# Mutating a minibinder against mycothiol acetyltransferase

The surface that the binder comes to cover on mycothiol acetyltransferase from Ferrimicrobium is built from helices, strands and loops. It mixes aromatic rings and prolines with acidic and basic side chains.

Target sequence: MPVRHANPGDALGIGTVHVVSWQAAYRGVLAQDYLDSLDPAQRGANWRRYLNGPLPHDESVFVAEVKPNNVLGFASVGQSRDANGVGELRCLYVTPEHWGEGIGRDLMSSSVDALVACGFREATLWVLDSNNRARKFYETSGWAVDQGAKQETIGGITVCEVRYRRTLA

The binder is a 69-residue miniprotein with three helices.

Starting sequence: SKEEEDLEKIRIEIYYLVSRAKNKEDLEKIKKEAERALRELGLSGKEEKITEIIKDASENQLIYRELSR

The predicted pose of the binder on its target:
């Protein structure tokens, strides 16, 4: 799957993948009314504002697409807000209809390469403790859970996130 | 123009520094450094633009935090 840097024209595709992935992954975990309220166009507008930049030099967004205007997945990386000098995989989502096709692996490869190119020697990510599919994917991709945990309120529901860590070089 | 290029470089640096800011004191340091950069480039009188850029960068970081969930 071709993976490239995102541009603002990808924003609606990214927003669409973001919303549908959340709706599939968090069914039964987050409030259904909250999930139903997610709007691809609004999420896309927010991604467009971010991608219009400027992006900090150590932040990057990648898209996986088959054809122009057909974004199937995206990833976002940058510096961790929790620890200085540590990279972070901030987002990695693939449209549900294309799960299991290696798109996540291709996005992960580009994300790790970008973090290495920025000089990060390790990276972290946060994932809902109940998202077993994502946790298994990260574990098979060389990440390991560490001691980090935090609570977040999303759509009026308190969830627990756990942190994973990976050595980059 | 040279002025536009110089202002864009300052804007890019402000966005980077704001992404690392942890409190209001950090934002004030960023403002003072940007104003110093304006003076060194002969662009005194553009302080309103610095304030606007810091506001935009701060709002962009709030959007980014929401997107990173």
């Amino acid at each position: 799957m071709p993976v490239r840097h995102a541009n603002p024209g990808d924003a609606l595709g990214i927003g669409t993948v973001h919303v549908v992935s959340w709706q599939a992954a968090y069914r039964g975990v987050l409030a259904q009314d909250y999930l139903d309220s997610l709007d691809p166009a609004q999420r896309g507008a927010n991604w467009r504002r971010y991608l219009n930049g400027p992006l900090p030099h150590d932040e990057s967004v990648f898209v996986a697409e088959v054809k122009p205007n057909n974004v199937l997945g995206f990833a976002s990386v940058g510096q961790s807000r929790d620890a200085n000098g540590v990279g972070e995989l901030r987002c990695l989502y693939v449209t549900p209809e294309h799960w299991g096709e290696g798109i996540g692996r291709d996005l992960m490869s580009s994300s790790v390469d970008a973090l290495v190119a920025c000089g990060f020697r390790e990276a972290t990510l946060w994932v809902l403790d109940s998202n077993n599919r994502a946790r298994k994917f990260y574990e098979t991709s060389g990440w390991a859970v560490d001691q980090g945990a935090k609570q977040e309120t999303i759509g009026g529901i308190t969830v627990c996130e756990v942190r994973y860590r990976r050595t980059l070089a | 123009s040279k002025e536009e290029e110089d202002l864009e470089k300052i804007r890019i640096e402000i966005y980077y520094l704001v992404s690392r800011a942890k409190n209001k004191e950090d934002l004030e340091k960023i403002k003072k450094e940007a104003e110093r950069a304006l003076r060194e480039l002969g662009l005194s009188g553009k302080e309103e633009k610095i304030t606007e850029i810091i506001k935009d960068a701060s709002e962009n970081q709030l959007i980014y935090r929401e997107l990173s969930r």

Every structure here is computed, and every statement about binding rests on a prediction of the interface, not on a measurement. Each variant is made from the working design, meaning the best one so far, and compared with it.

## Variant 1: p.Tyr16Arg

Binder Tyr16, in helix 1, has no assignable partner, because the starting design cannot be placed reliably on the target. What does trading its aromatic ring for a positive charge do?

Computed binding goes down. The variant has no dependable placement either, so contacts cannot explain the loss, and the mutation is dropped.

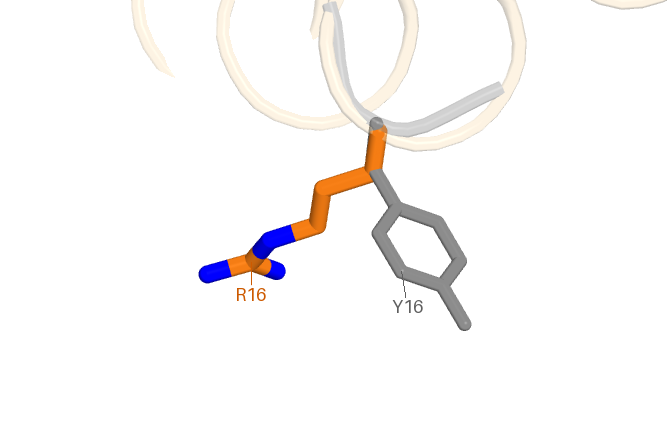
Close-up of p.Tyr16Arg with the old binder laid onto the new pose, the old side chain gray and the new one orange; target residues would be blue, but none is near enough to draw. The close-ups each come from a single predicted structure, whose polar contacts are dashed; only those that persist from model to model count as bonds in the text.

## Variant 2: p.Asn60Glu, p.Tyr64Lys and p.Arg69Pro

Binder Asn60 and Tyr64 sit in helix 3 and Arg69 ends the chain, all without known partners. How does the design fare with two new charges in the helix and a terminal proline?

It loses computed binding, and the mutations are set aside. Its position stays uncertain, and no single change can be blamed.

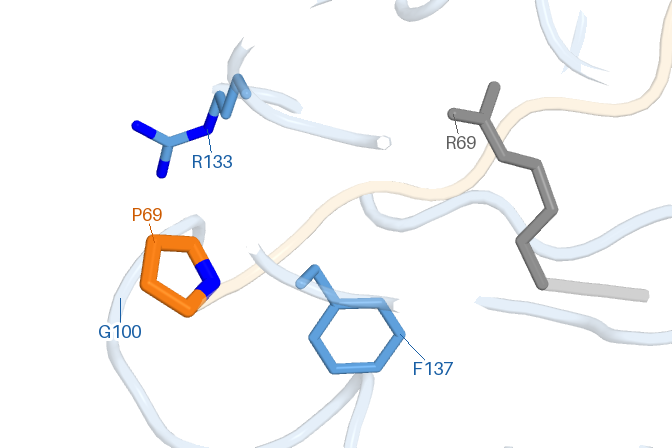
The p.Arg69Pro mutation near target Gly100, Arg133 and Phe137, with the old binder laid onto the new pose.

## Variant 3: p.Ser58Ala

Binder Ser58 lies in helix 3, with no established contact. Does alanine, which generally suits helices better, make a difference?

Computed binding stays about level, and the working design keeps serine. Removing the hydroxyl does not settle the binder on the target.

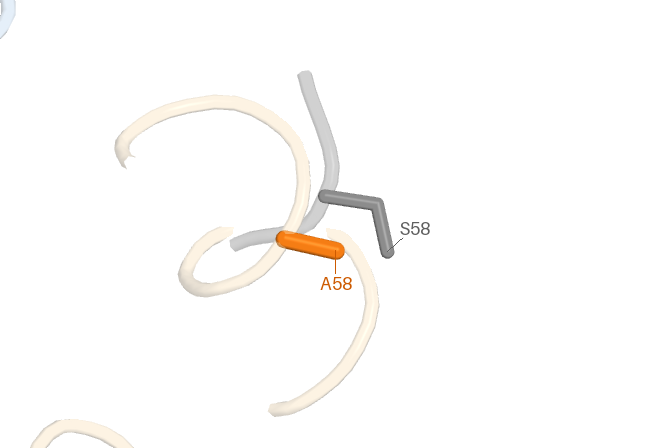
The p.Ser58Ala mutation, with no target residue close enough to draw.

## Variant 4: p.Arg20Glu, p.Leu67Ile and p.Arg69His

No partners can be assigned to binder Arg20 in helix 1, Leu67 in helix 3 or the terminal Arg69. What follows from reversing the first one's charge, moving the second one's branch and making the third a histidine?

Computed binding falls, so none is kept. Without a trustworthy complex, the cause remains open.

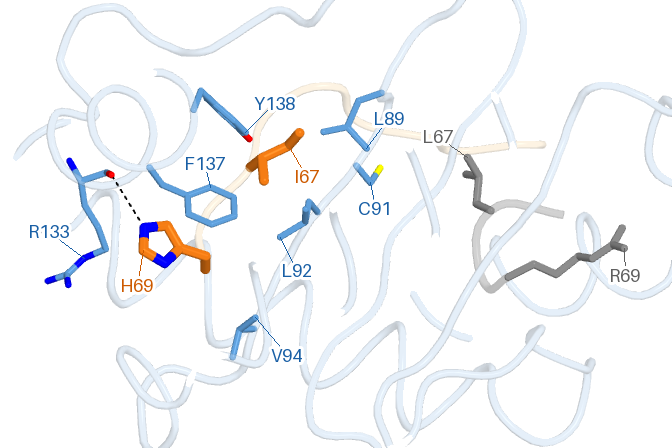
The p.Arg69His and p.Leu67Ile mutations with target Leu89, Cys91, Leu92, Val94, Arg133, Phe137 and Tyr138, the old binder overlaid on the new pose.

## Variant 5: p.Arg11Met, p.Asp56Trp and p.Tyr64Phe

Binder Arg11 in helix 1 and Asp56 and Tyr64 in helix 3 carry polar groups whose partners are unknown. What if all three become more hydrophobic?

Computed binding goes down, and the working design stands. The extra nonpolar surface brings no well-defined docking.

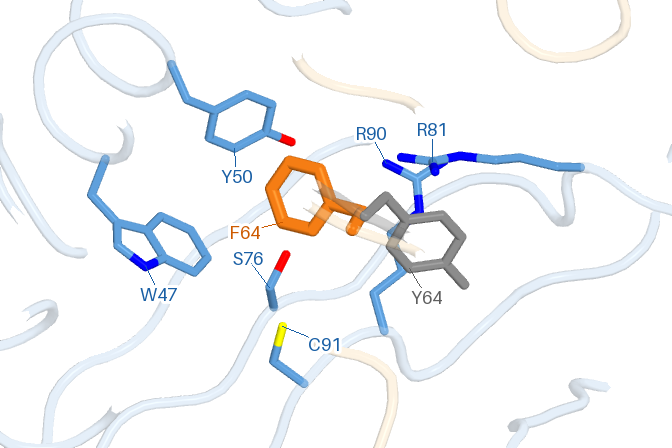
The p.Tyr64Phe mutation among target Trp47, Tyr50, Ser76, Arg81, Arg90 and Cys91, the old binder overlaid on the new pose.

## Variant 6: p.Glu59Gln

Binder Glu59, in helix 3, has no identifiable contact. Does it matter if the side chain keeps its shape but loses its charge?

Computed binding hardly moves, and glutamate stays. With the placement still uncertain, this says little about what the position prefers.

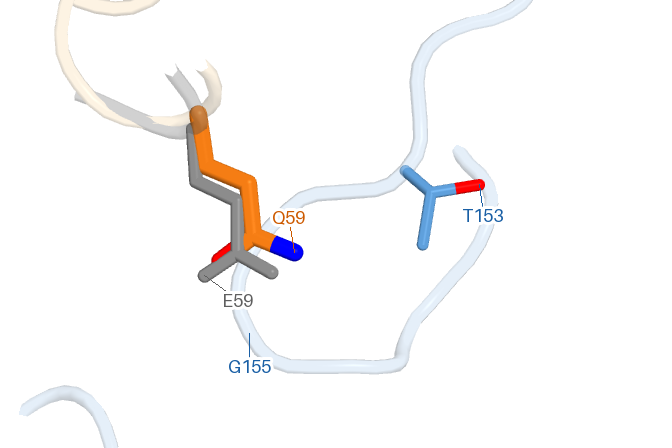
The p.Glu59Gln mutation near target Thr153 and Gly155, with the old binder superimposed on the new pose.

## Variant 7: p.Tyr15Met, p.Ser19Leu and p.Tyr64Phe

Binder Tyr15 and Ser19 in helix 1 and Tyr64 in helix 3 each bear a hydroxyl with no known partner. How do nonpolar replacements fare?

Together they lower computed binding and are discarded. The model is too uncertain to show whether any of the hydroxyls matters.

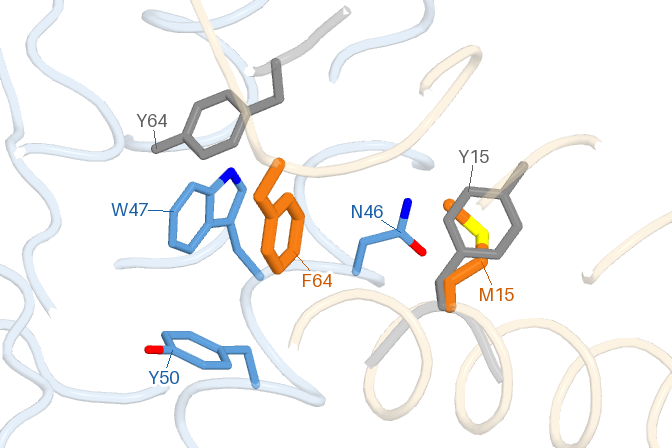
The p.Tyr64Phe and p.Tyr15Met mutations with target Asn46, Trp47 and Tyr50, the old binder superimposed on the new pose.

## Variant 8: p.Glu59Trp

Binder Glu59 still has no defined partner. What does a large aromatic ring do in its place?

Computed binding is about the same, so the mutation is not carried forward. Like glutamine, tryptophan leaves the docking unresolved.

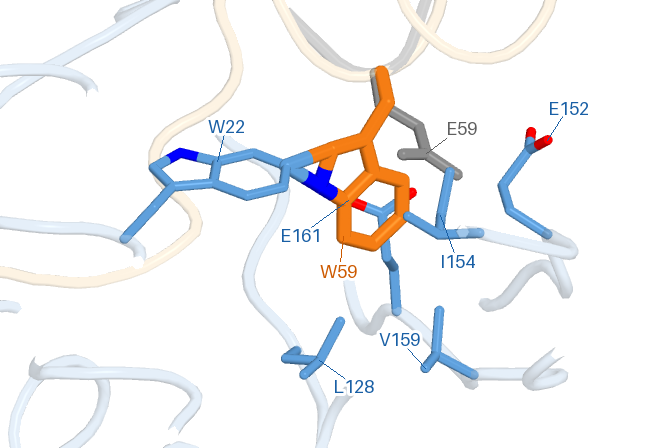
The p.Glu59Trp mutation with target Trp22, Leu128, Glu152, Ile154, Val159 and Glu161, the old binder laid onto the new pose.

## Variant 9: p.Ile14Ser, p.Arg20Gln and p.Lys24Glu

Binder Ile14 and Arg20 belong to helix 1 and Lys24 to helix 2, none with established contacts. What comes of removing a hydrophobic side chain while making the binder more negative?

There is little change in computed binding, and the working design remains. The binder still lacks a settled position, and the mutations could be neutral or offset one another.

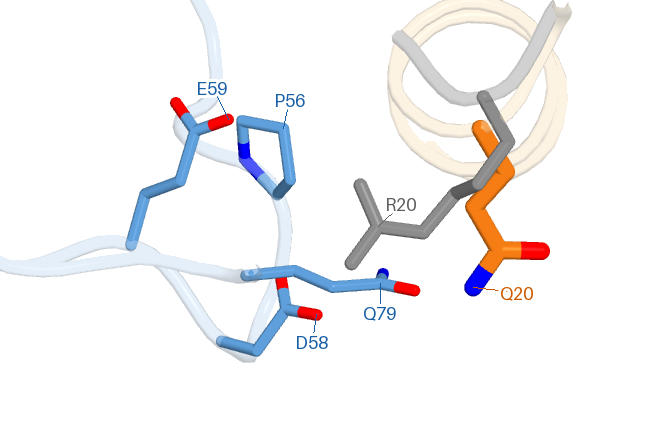
The p.Arg20Gln mutation beside target Pro56, Asp58, Glu59 and Gln79.

## Variant 10: p.Ser19Asn

Binder Ser19, in helix 1, has no assignable contact. How does a somewhat larger polar side chain do?

Computed binding drops, and serine stays. No reliable contacts account for this, although asparagine's low preference for helices may contribute.

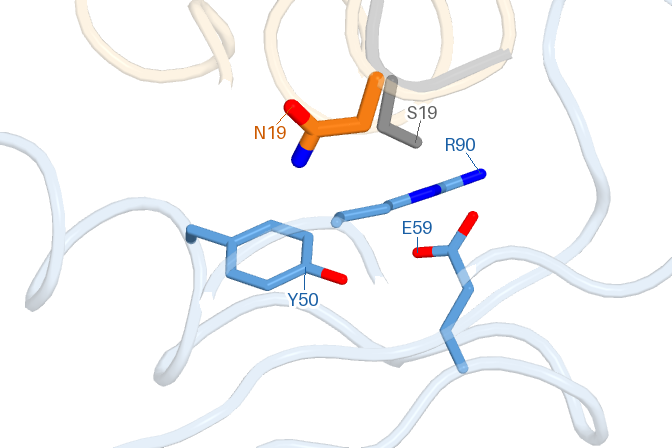
The p.Ser19Asn mutation near target Tyr50, Glu59 and Arg90, with the old binder overlaid on the new pose.

## Variant 11: p.Ser19Glu, p.Asn60Ala and p.Leu67His

The partners of binder Ser19, Asn60 and Leu67 are unknown. What happens when helix 1 gains an acid, while helix 3 loses an amide and trades leucine for a polar ring?

The combination sends computed binding down and is dropped. The complex remains too poorly defined to supply a reason.

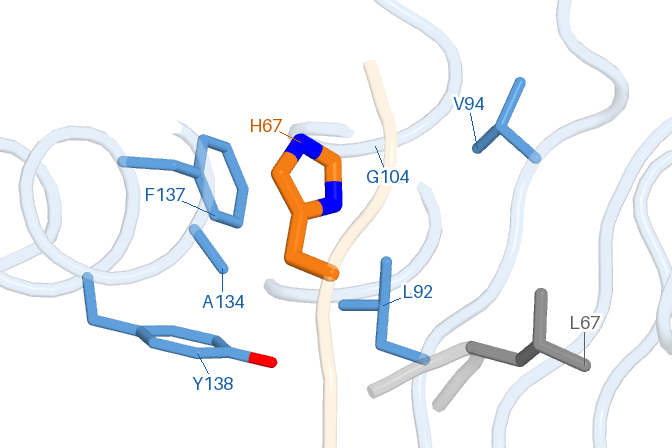
The p.Leu67His mutation with target Leu92, Val94, Gly104, Ala134, Phe137 and Tyr138, the old binder overlaid on the new pose.

## Variant 12: p.Arg20Lys, p.Arg36Glu and p.Leu62Ala

Binder Arg20, Arg36 and Leu62 lie in helices 1, 2 and 3, respectively, without known partners. What is the effect of swapping one base for another, reversing a charge and trimming a hydrophobic side chain?

Computed binding goes up, and all three mutations enter the working design. The binder now has a well-defined place on the target. Its Lys20 forms a salt bridge with target Asp58, and both hydrogen bonds to and rests against target Gln79. A flexible side chain with a positive tip suits this pairing of an acid and an amide.

Binder Glu36 and Ala62 make no lasting contact with the target, but might act through overall charge or helix packing. Arginine is also positive, so charge at position 20 cannot be the whole explanation, and the credit belongs to the set.

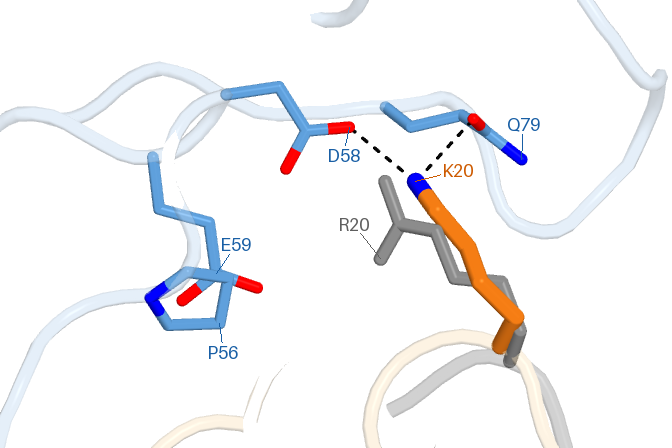
The p.Arg20Lys mutation beside target Pro56, Asp58, Glu59 and Gln79.

## Variant 13: p.Gln61His

Binder Gln61, in helix 3, hydrogen bonds to target Glu59. What happens with histidine, another possible donor?

Computed binding goes down, and glutamine is retained. His61 finds no consistent partner, although hydrogen bonds appear from binder Asn60 to target Arg49 and from binder Tyr64 to target Arg90. The stiffer ring probably cannot put a donor where glutamine does, and the bonds gained elsewhere seem not to compensate.

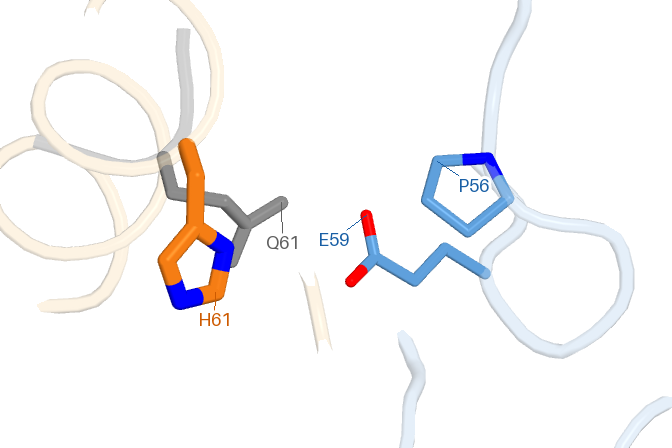
The p.Gln61His mutation near target Pro56 and Glu59.

## Variant 14: p.Leu67Thr

Binder Leu67, near the end of helix 3, nestles against target Arg43, Asn46 and Trp47. How does the smaller, more polar threonine fare?

Computed binding falls sharply, so leucine stays. The binder can no longer be placed with confidence. Leucine probably anchors it by covering the tryptophan ring and the nonpolar parts of the neighboring side chains. Threonine has less reach, brings a hydroxyl that needs a partner and is less suited to a helix.

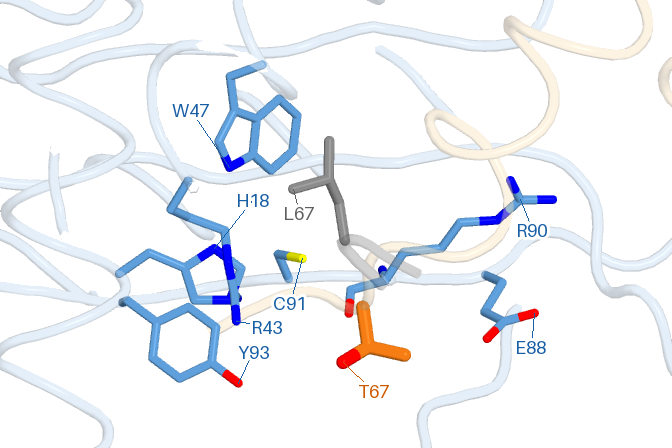
The p.Leu67Thr variant laid onto the earlier design's pose, with target His18, Arg43, Trp47, Glu88, Arg90, Cys91 and Tyr93.

## Variant 15: p.Ser58Ala

In the present working design, binder Ser58 makes no persistent contact with the target. What does alanine do in this background?

This time computed binding rises, and the mutation is carried forward. Ala58 has no regular target partner either, so contacts do not explain the gain. Alanine may steady helix 3, a benefit that perhaps shows only once that helix is docked. This would fit its lack of effect in variant 3.

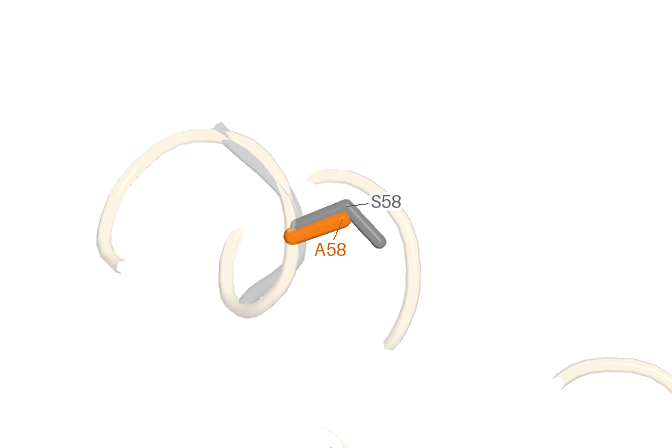
Close-up of p.Ser58Ala, with no target residue within drawing distance.

## Variant 16: p.Ser68Thr

Binder Ser68, at the end of helix 3, lies against target Arg90 and hydrogen bonds through its backbone to target Arg81. What does an added methyl group do?

Computed binding goes up, and threonine joins the working design. Thr68 hydrogen bonds to target Arg81 and touches target Cys91 as well as Arg90. Elsewhere, binder Tyr16 now meets target Asp58, and binder Arg65 lies against target Arg81 despite their like charges. The methyl plausibly fills a little space while the residue stays polar, though the wider adjustments may also contribute.

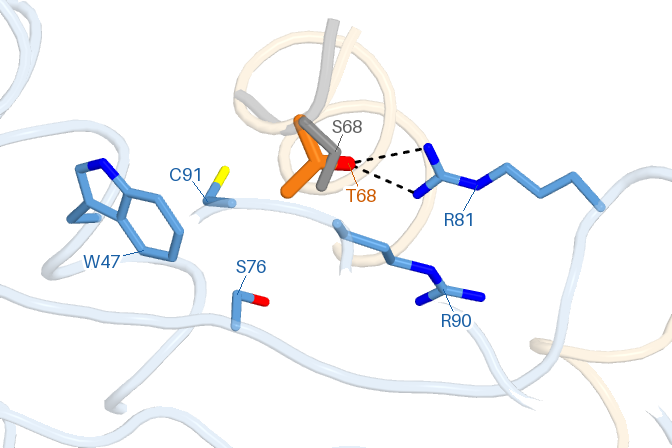
The p.Ser68Thr mutation among target Trp47, Ser76, Arg81, Arg90 and Cys91.

## Variant 17: p.Arg65Asp

Binder Arg65, in helix 3, rests against target Arg81, bringing positive charges close together. What follows from making position 65 negative?

Computed binding declines, and arginine is kept. Asp65 does form a salt bridge, but with target Arg90. Binder Tyr64 loses both its hydrogen bond to that arginine and its packing against target Trp47, while binder Thr68 loses its hydrogen bond to target Arg81. New hydrogen bonds reach target Gln79 from binder Lys20 and the backbone of binder Ser19.

Aspartate may draw target Arg90 away from binder Tyr64 and unsettle helix 3. An attractive charge pair can cost more than it brings when its partner is already in use.

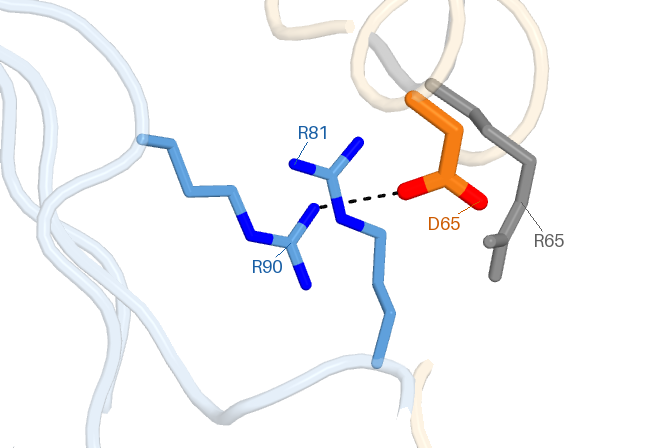
The p.Arg65Asp mutation beside target Arg81 and Arg90.

## Variant 18: p.Ile63Val

Binder Ile63, in helix 3, touches target Asn46 and Arg49. Does shortening it by one carbon matter?

Computed binding holds roughly steady, and the working design keeps isoleucine. Val63 still meets target Asn46 but no longer reaches Arg49, which suggests that this extra packing contributes little.

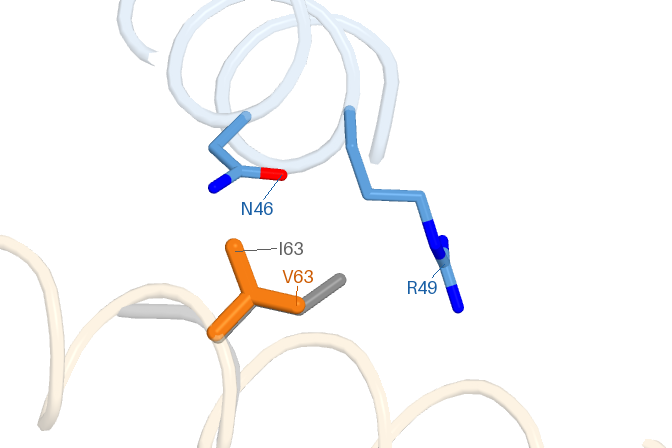
The p.Ile63Val mutation beside target Asn46 and Arg49.

## Variant 19: p.Tyr16Phe

Binder Tyr16, in helix 1, lies along the target loop at Pro56, His57 and Asp58. What happens without its hydroxyl?

Computed binding is essentially unchanged, and tyrosine stays. Phe16 covers the same loop residues, and binder Asn60 gains a hydrogen bond to the backbone of target Arg49. The ring therefore seems to do the work at position 16. The loss with arginine in variant 1 agrees, although that design has no reliable placement.

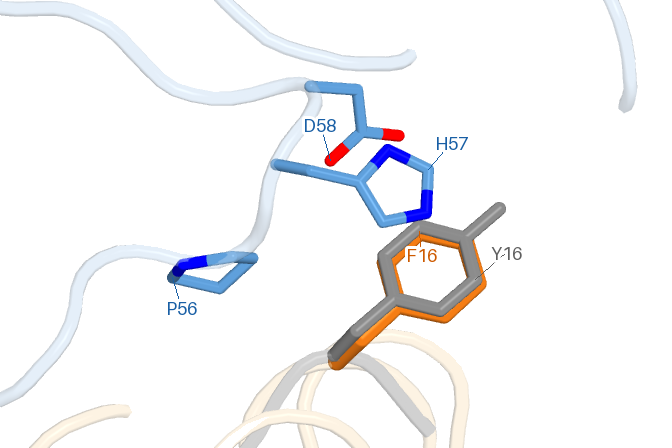
The p.Tyr16Phe mutation against target Pro56, His57 and Asp58.

## The final design: p.Arg20Lys, p.Arg36Glu, p.Ser58Ala, p.Leu62Ala and p.Ser68Thr

Variant 16 is the best design overall. Its computed binding is far above that of the start, and its interface is predicted with confidence.

Final sequence: SKEEEDLEKIRIEIYYLVSKAKNKEDLEKIKKEAEEALRELGLSGKEEKITEIIKDAAENQAIYRELTR

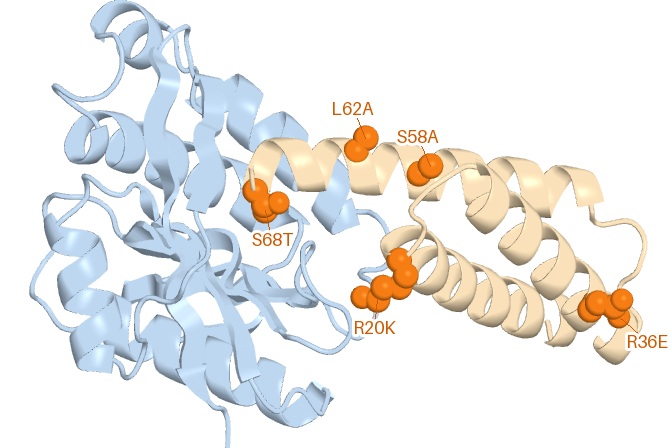
The whole final complex, with the target pale blue, the binder pale orange and side chains that differ from the start as orange spheres.

## What this target wants from a binder

The predictions favor a helix that lays large hydrophobic side chains against target Trp47. The clearest case is binder Leu67, which also meets target Arg43 and Asn46. Binder Tyr64 sits among target Trp47, Tyr50, Glu59 and Arg90 and hydrogen bonds to Ser76 and Arg90. That suggests a need for an aromatic ring with a polar tip, though no variant changes it alone.

Around this center, the models prefer glutamine at binder position 61 to reach target Glu59, and threonine at 68 beside target Arg81, Arg90 and Cys91. Position 63 accepts isoleucine or valine, and alanine at 58 appears to help indirectly. Binder Glu59 pairs with target Arg49 and binder Asn60 bonds to the backbone of target Tyr50, but neither is tested in a confidently docked design.

On helix 1, binder Arg11, Ile12 and Tyr15 cover target Pro54, and binder Ser19 touches target Pro56. The predictions favor an aromatic ring at position 16, with or without a hydroxyl. Lysine at 20 suits target Asp58 and Gln79, although its benefit is seen only together with binder Glu36 and Ala62.

The predictions argue against a small polar residue such as threonine at 67, histidine at 61 and aspartate at 65. Each costs existing contacts along helix 3, and preserving those appears to matter more for computed binding than adding a new charge pair.